# Fitting a nanobody to a flavin reductase family protein

The site on this flavin reductase family protein, from the Rhizobium/Agrobacterium group, poses a problem of mixed chemistry. A strand offers an aromatic ring, small nonpolar side chains and backbone groups able to form hydrogen bonds, while both acidic and basic residues lie nearby. A binder must cover the nonpolar surface while compensating polar groups for the water they lose.

Here the binder is a nanobody, with three binding loops, CDR1 to CDR3, on a supporting framework. All structures are predictions, and every binding outcome is inferred from them rather than measured.

Target: MIDNKAALKSQFLSGMGRVAAPVCIVATDGPAGRAGITITAMSSVSADGDRPTLLICLNQASRTCQALQENRRFTLNVLNAHKHIATADAFAGRFGTFLPDKFEMGDWMTNRFGIPELKEATAVFHCEVAFAQPVGTHMVIIAEVDEATEAEGARALVYCCREYRCP

Starting nanobody: QVQLVESGGGLVQVGGSLRLSCVVSGSVSSSNQVGWYRQAPGKRREMVADIYPLGGTFYAGSVKGRFTISRDNAKKTSYLQMNNVKPEDTGVYYCRLFYGQSYWGQGTQVTVSS

Structure prediction before any mutation:
Amino acid sequence: MIDNKAALKSQFLSGMGRVAAPVCIVATDGPAGRAGITITAMSSVSADGDRPTLLICLNQASRTCQALQENRRFTLNVLNAHKHIATADAFAGRFGTFLPDKFEMGDWMTNRFGIPELKEATAVFHCEVAFAQPVGTHMVIIAEVDEATEAEGARALVYCCREYRCP
Amino acid sequence: QVQLVESGGGLVQVGGSLRLSCVVSGSVSSSNQVGWYRQAPGKRREMVADIYPLGGTFYAGSVKGRFTISRDNAKKTSYLQMNNVKPEDTGVYYCRLFYGQSYWGQGTQVTVSS
């Protein structure tokens, strides 16, 4: 039992490490305050209906997941490989107490909904939570997209094989 | 095709109670995510309570401990029980259903008087 489950977990993590994933920052503000976190767990869902939809997964214990459940609005900032490596590390928590405000890393502005967005991100999706479901340690969130922007010529920051990469 | 109709709003005294109902009609599954939102004059619409499809709830900090969300899947109805209401609870209350996309009701007014 233990050996089989440990082997499967290791094989799963190894396999997922081979999948190239965009590095993104989820940023929110509102009644529960400003928060943000680096993620790689995102996907489009559908471009049909009144508004396109996308999916993210957030650790339920994170400050950002807790705030987002009340705030409901967020930006999904697809990071720029040439500008946002330090920003990605900051929102992944790599600077700890040396950086008490993560939003000091990167050039942030406020969108028309009052939500932080990252200037020069490869793409920014302006989102409203429509569906949330706890699954294990994470919250699966589907959001409706009100606006999408992109920076011409920017290349997405990618995470693969435990390294940041530029495609 | 999917429609949401709120009811149960009205005038309520500070410290009092009120129960809102949201009836869903149309072709939807019995297991839906339903939330309640409110909008005070001059303010943005804010989340009040959410009920997850597989169980569990979430409440905004301003209402936690005072409001309770529930649902009756057989009746396709969700409820918001508002207890110990405060003046800041005044606003238009909307229910929301996500089923492929978001659906909103027309809203029901709640006014808390002293």

Residues are numbered sequentially along each chain, not by an antibody convention. Each variant is made from the running best and compared with it, beginning with the starting nanobody.

## 1. Pro53Ile and Phe58Met

Both swaps fall in CDR2, where Pro53 rests against Phe131 on the target strand and Phe58 lies across Gln69 and Glu70 on a target helix.

The variant is predicted to bind far worse. It has no reliable placement on the target, so new contacts cannot be assigned. Losing proline's backbone restraint or phenylalanine's flat face could be responsible.

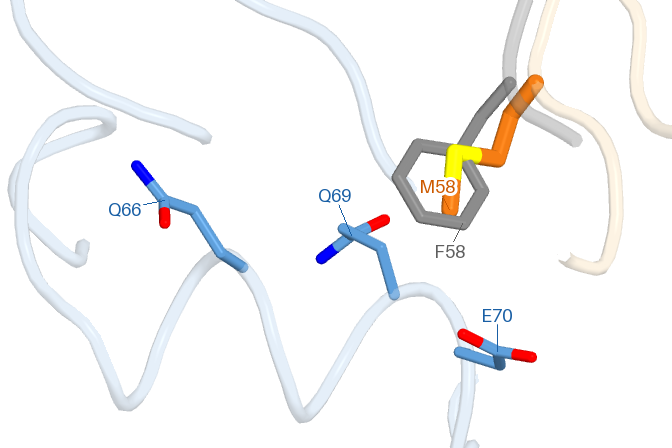
Phe58Met beside target Gln66, Gln69 and Glu70, with the old side chain gray, the new one orange and target residues blue. Each close-up shows one of several predicted models, with close polar atoms joined by dashes; the discussion ignores those that don't recur across predictions.

## 2. Pro53Thr and Phe98Tyr

Threonine replaces the proline next to target Phe131. In CDR3, a hydroxyl is added to Phe98, which contacts target Ala130, Phe131, Ile142 and Glu144.

Predicted binding is much weaker, and the binder's position becomes uncertain. A loosened CDR2 is a plausible cause, although this pair alone cannot separate the two swaps.

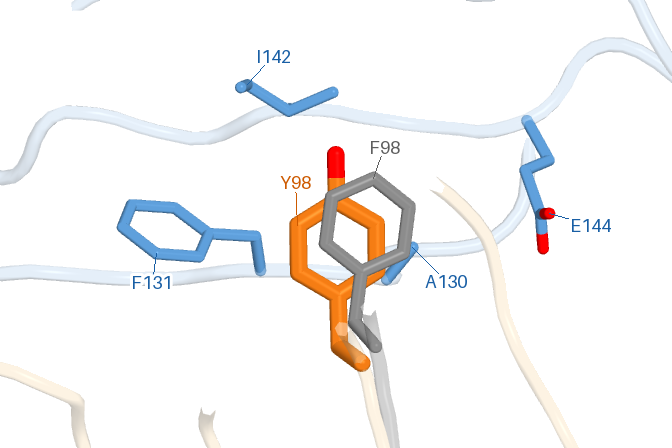
Phe98Tyr overlaid on the earlier pose, with target Ala130, Phe131, Ile142 and Glu144.

## 3. Tyr52Asn and Phe58Lys

Tyr52 in CDR2 spans the target's helix and strand, hydrogen bonding to Gln69 while touching Ala132 and Pro134. It becomes a short amide, and Phe58, over the same helix, becomes a flexible cation.

Together the swaps are predicted to diminish binding greatly. No dependable complex emerges. Lysine could in principle pair with target Glu70, but any such attraction apparently fails to replace two aromatic rings.

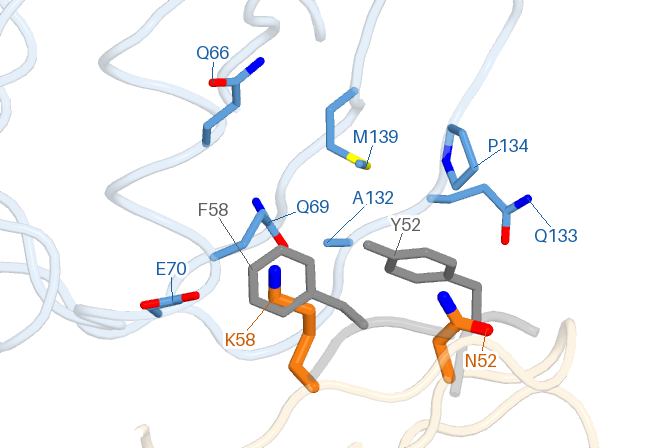
Tyr52Asn and Phe58Lys near target Gln69, Glu70, Ala132 and Pro134.

## 4. Tyr52His and Leu54Phe

Here Tyr52 gives way to a smaller ring between target Gln69 and Pro134. Its CDR2 neighbor Leu54, which leans on target Gln133 and hydrogen bonds to it through the binder backbone, becomes aromatic.

This combination is predicted to be very harmful, leaving the bound arrangement unresolved. Histidine may lack tyrosine's reach, or phenylalanine may crowd the strand.

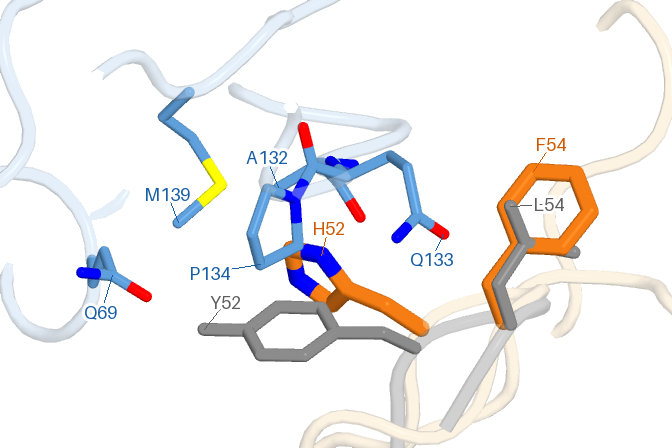
Tyr52His and Leu54Phe overlaid on the earlier pose, near target Gln69, Ala132, Gln133 and Pro134.

## 5. Ser31Ile and Phe98Tyr

Ser31 in CDR1 has no consistent target partner. Its swap to isoleucine accompanies tyrosine in place of Phe98, the ring against target Ala130, Phe131, Ile142 and Glu144.

The variant is predicted to bind far better and becomes the running best. Tyr98 contacts only Ala130 and Phe131, and Ile31 finds no lasting partner, so the contacts do not explain the gain. Neither swap can take sole credit, but the tolerance of tyrosine here points toward Pro53Thr as the trouble in variant 2.

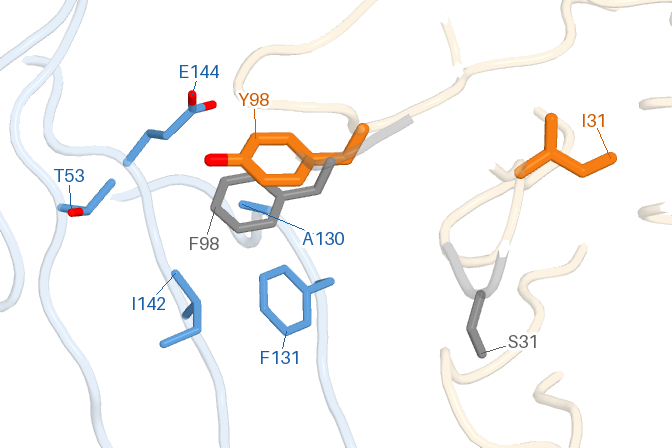
Phe98Tyr and Ser31Ile, with target Ala130, Phe131, Ile142 and Glu144.

## 6. Tyr98Trp

The newly installed Tyr98, lying on target Ala130 and Phe131, is enlarged to tryptophan.

Predicted binding is weaker, so tyrosine stays. Trp98 keeps both contacts and also reaches target Glu144. Its larger ring may fit less comfortably in this particular design, though the contacts reveal no clear penalty. Touching more of the target is not necessarily a gain.

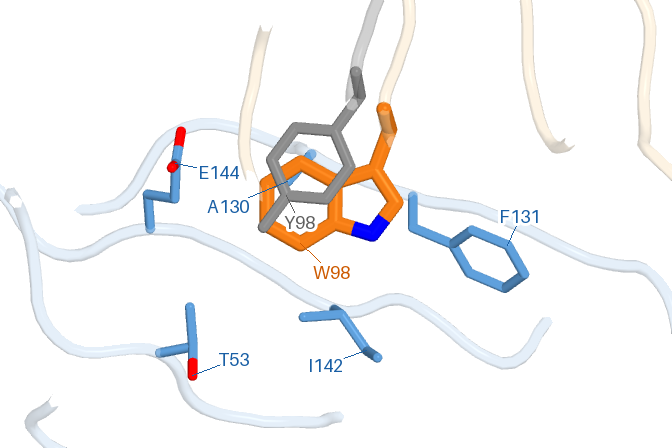
Tyr98Trp among target Ala130, Phe131, Ile142 and Glu144.

## 7. Leu54Val and Phe58Leu

Two CDR2 side chains shrink while staying nonpolar: Leu54, against target Gln133, and Phe58, against target Gln69 and Glu70.

The pair is predicted to diminish binding sharply, and the model cannot settle on a placement. Hydrophobicity alone seems insufficient. Valine branches closer to the backbone than leucine does, and leucine cannot reproduce a flat ring.

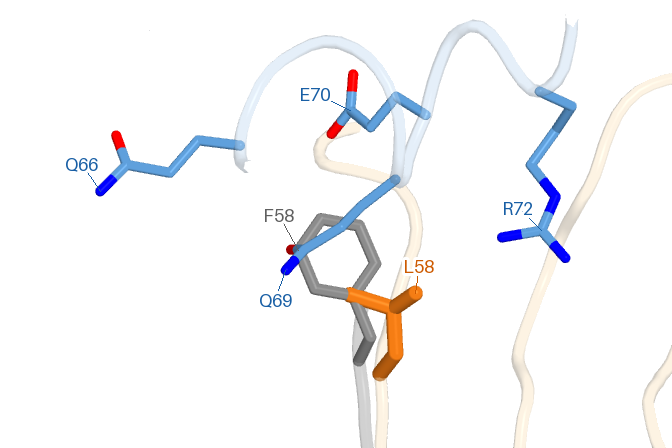
Phe58Leu beside target Gln66, Gln69, Glu70 and Arg72.

## 8. Pro53Leu and Leu54Val

These swaps alter adjacent residues facing the target strand, where Pro53 meets Phe131 and Leu54 meets Gln133.

The resulting nanobody is predicted to bind much worse. Its contacts are too uncertain to interpret, but releasing the proline's constraint beside a β-branched valine could reshape the loop and displace its backbone hydrogen bond.

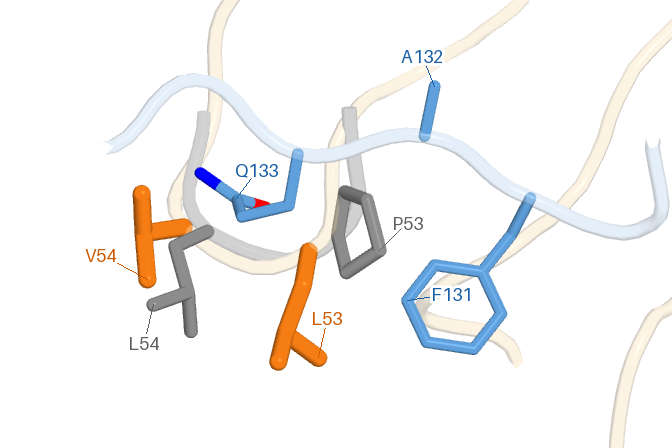
Pro53Leu and Leu54Val along target Phe131, Ala132 and Gln133.

## 9. Leu54His and Phe58Pro

A polar ring replaces Leu54 at target Gln133, and proline replaces Phe58 at target Gln69 and Glu70.

Predicted binding is far weaker, with no trustworthy bound structure. Proline removes both an aromatic surface and a backbone hydrogen bond donor, which could disturb CDR2, although histidine may also contribute.

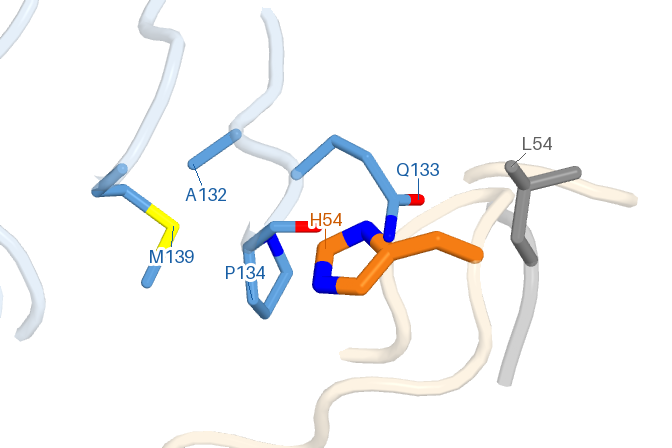
Leu54His overlaid on the earlier pose, with target Ala132, Gln133, Pro134 and Met139.

## 10. Gln33Gly

Gln33 in CDR1 lies against target Phe131. Glycine removes its side chain entirely.

The swap is predicted to be harmless, with binding about the same, and the running best is unchanged. Gly33 makes no persistent contact. Meanwhile binder Arg96 moves its hydrogen bond from the backbone of target Ala130 to that of Val129, gains a salt bridge with target Glu144 and approaches the like charge of target Arg51. Either the glutamine contributes little or this rearrangement offsets its loss.

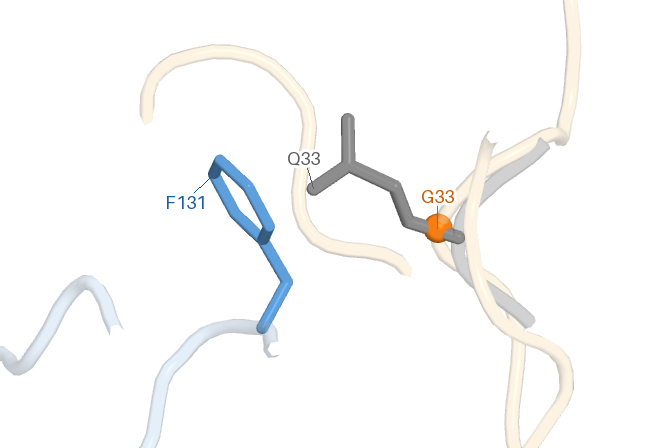
Gln33Gly next to target Phe131.

## 11. Gln33Asn and Gln101Arg

Gln33, on target Phe131, is now shortened by one carbon. In CDR3, arginine replaces Gln101, which in the running best only grazes target Asp50 and Glu144.

These swaps are predicted to boost binding, and both are carried forward. Arg101 lies against target Asp50 and forms a salt bridge with it, Asn33 just brushes Phe131, and binder Tyr98 gains contact with Glu144. The new charge pair is the likeliest explanation, though it is not tested alone.

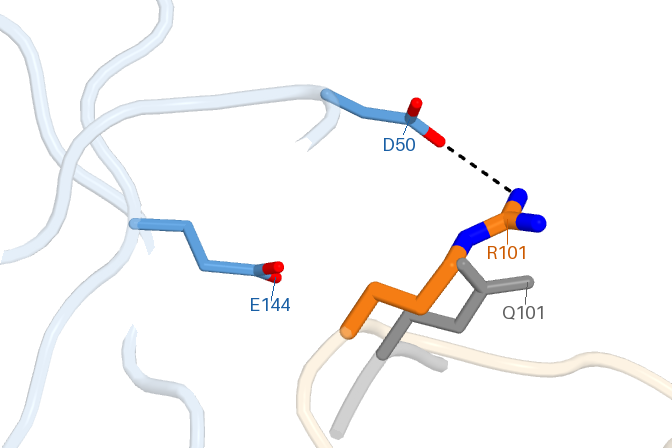
Gln101Arg with target Asp50 and Glu144.

## 12. Asp50Tyr and Ser102Leu

The binder's own Asp50, in CDR2, forms a salt bridge with target Arg72. Ser102 in CDR3 hydrogen bonds to target Glu144 through both backbone and side chain. Each becomes larger and less polar.

The changes are predicted to be severely harmful, and no convincing complex results. Added bulk, or the loss of partners for charged target groups, could account for this.

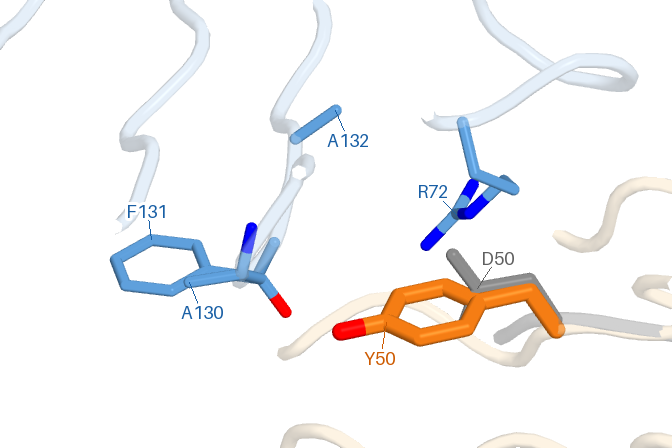
Binder Asp50Tyr overlaid on the earlier pose, with target Arg72, Ala130, Phe131 and Ala132.

## 13. Leu54Glu and Ser102Asn

Leu54, beside target Gln133, becomes acidic, while Ser102 exchanges the hydroxyl that bonds to target Glu144 for an amide.

This variant is predicted to bind far worse and cannot be placed with confidence. Glutamate may be costly to strip of water where leucine sat, or asparagine may not fit serine's hydrogen bond geometry.

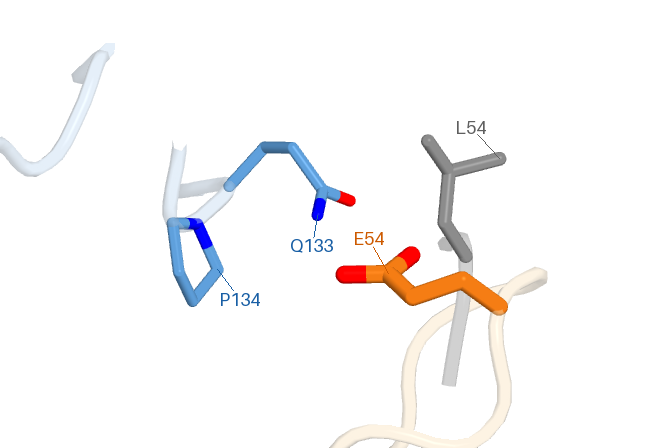
Leu54Glu overlaid on the earlier pose, with target Gln133 and Pro134.

## 14. Leu54Phe and Arg96Gln

Arg96 in CDR3 touches target Ala130 and hydrogen bonds to the backbone of Val129 and Ala130, despite the nearby positive charge of target Arg72. It becomes glutamine, while phenylalanine replaces Leu54 at target Gln133.

Predicted binding is much weaker, and the interface is left undefined. Glutamine removes the like charge but may be too short to reach the strand. Leu54Phe, shared with variant 4, is also a suspect.

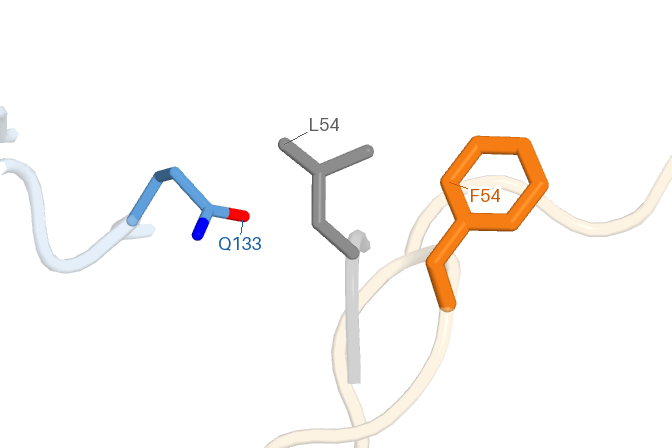
Leu54Phe overlaid on the earlier pose, with target Gln133.

## 15. Tyr98Trp

Tryptophan returns in a design that now carries Asn33 and Arg101, and in which Tyr98 touches target Ala130, Phe131 and Glu144.

This time predicted binding is essentially unchanged, and the running best keeps tyrosine. Trp98 meets the same residues. Comparison with variant 6 suggests that the cost of the larger ring depends on its surroundings, with no advantage in either setting.

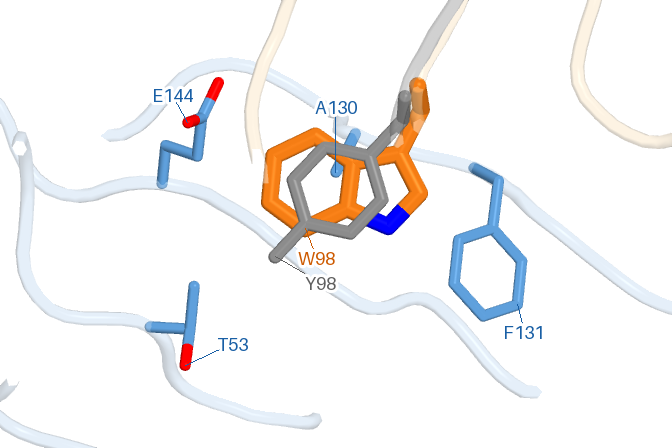
Tyr98Trp beside target Thr53, Ala130, Phe131 and Glu144.

## 16. Tyr52Glu and Tyr98Ala

At this stage Tyr52 hydrogen bonds to target Gln69 and rests on Pro134 and Met139, while Tyr98 covers target Ala130, Phe131 and Glu144. One becomes an acid and the other is trimmed to a methyl group.

Removing both rings is predicted to diminish binding drastically. No reliable arrangement is found, probably because CDR2 and CDR3 lose packing surface at once.

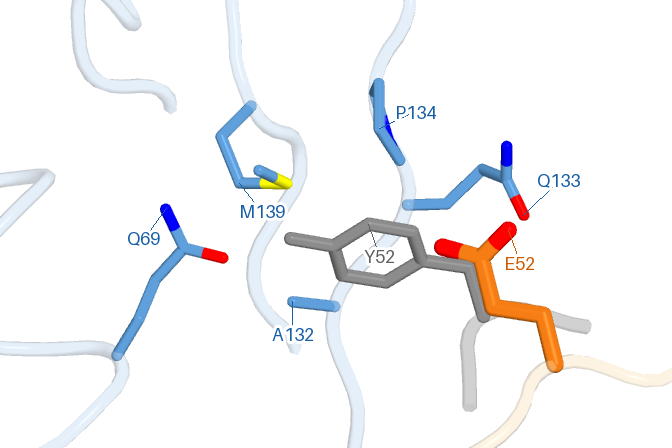
Tyr52Glu overlaid on the earlier pose, near target Gln69, Pro134 and Met139.

## 17. Phe58Leu and Arg96Val

Aliphatic side chains replace Phe58, on target Gln69 and Glu70, and Arg96, which bonds to the target backbone at Val129 and Ala130.

The variant is predicted to bind much worse, with its orientation in doubt. Valine's side chain cannot donate arginine's hydrogen bonds, and leucine may cover the helix poorly. Either loss could be enough.

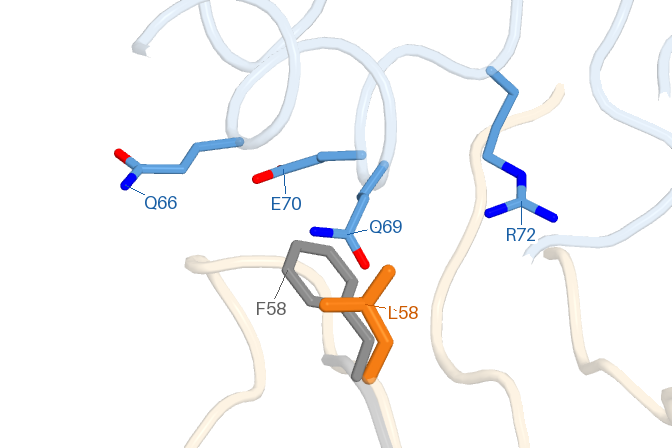
Phe58Leu overlaid on the earlier pose, with target Gln66, Gln69, Glu70 and Arg72.

## 18. Ser30Gly

Ser30 in CDR1 makes no sustained contact with the target. Glycine removes its side chain and permits a wider range of backbone angles.

The swap is predicted to be helpful and joins the running best. Gly30 has no regular partner either, but binder Ile31 and Asn33 now settle against target Phe131, and Tyr52 regains target Ala132. The salt bridge from binder Asp50 to target Arg72 is lost, as is a hydrogen bond from Ser102 to target Glu144. Glycine plausibly acts indirectly, letting CDR1 fit more closely around Phe131.

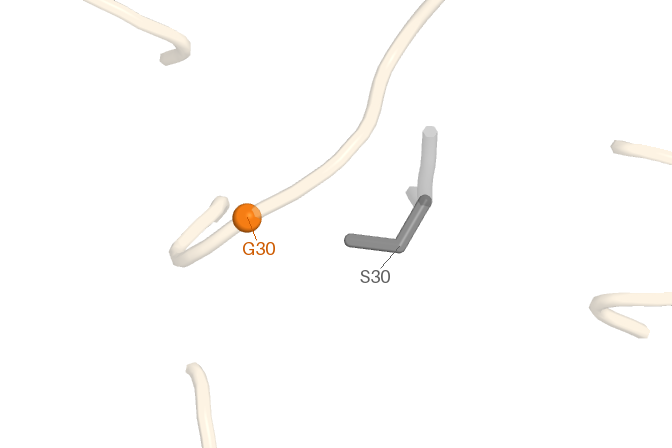
Ser30Gly with the old binder overlaid on the new pose and no target residue close enough to draw.

## What this target asks of a binder

Variant 18 is the best design overall. It carries Ser30Gly, Ser31Ile, Gln33Asn, Phe98Tyr and Gln101Arg, has a confidently modelled interface, and is predicted to bind far better than the starting nanobody.

Final nanobody: QVQLVESGGGLVQVGGSLRLSCVVSGSVSGINNVGWYRQAPGKRREMVADIYPLGGTFYAGSVKGRFTISRDNAKKTSYLQMNNVKPEDTGVYYCRLYYGRSYWGQGTQVTVSS

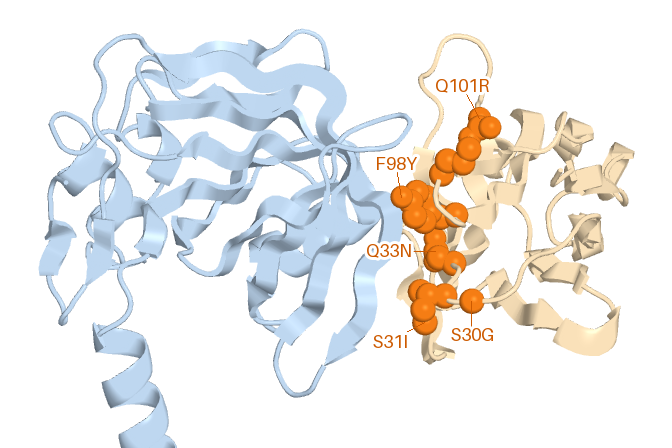
The final complex, with the target pale blue, the binder pale orange and side chains that differ from the start as orange spheres.

The predictions favor surrounding target Phe131 with close packing, supplied here by Ile31, Asn33, Pro53 and Tyr98, with a flexible glycine at binder position 30. Tyrosine suits position 98, where it also hydrogen bonds to target Glu144 in the final model, whereas tryptophan is neutral or harmful. Position 33 appears less demanding.

Among polar contacts, the predictions favor a long cation at binder position 101 facing target Asp50, and retaining Arg96 as a donor to the strand backbone. In the framework, Tyr37, Arg44, Met47, Ala60 and Gly61 between them engage target Glu70, Arg72 and Phe113, although no swap tests their importance.

In CDR2, the predictions favor the original shapes: aromatic Tyr52 between helix and strand, rigid Pro53, aliphatic Leu54 at target Gln133 and flat Phe58 on the helix. Every variant that alters these residues, or binder Asp50, Arg96 or Ser102, is predicted to bind far worse. All of those swaps come in pairs, so their individual costs remain uncertain. On this evidence, a design should avoid stripping the rings or reshaping CDR2, and look for predicted gains in CDR1 and CDR3.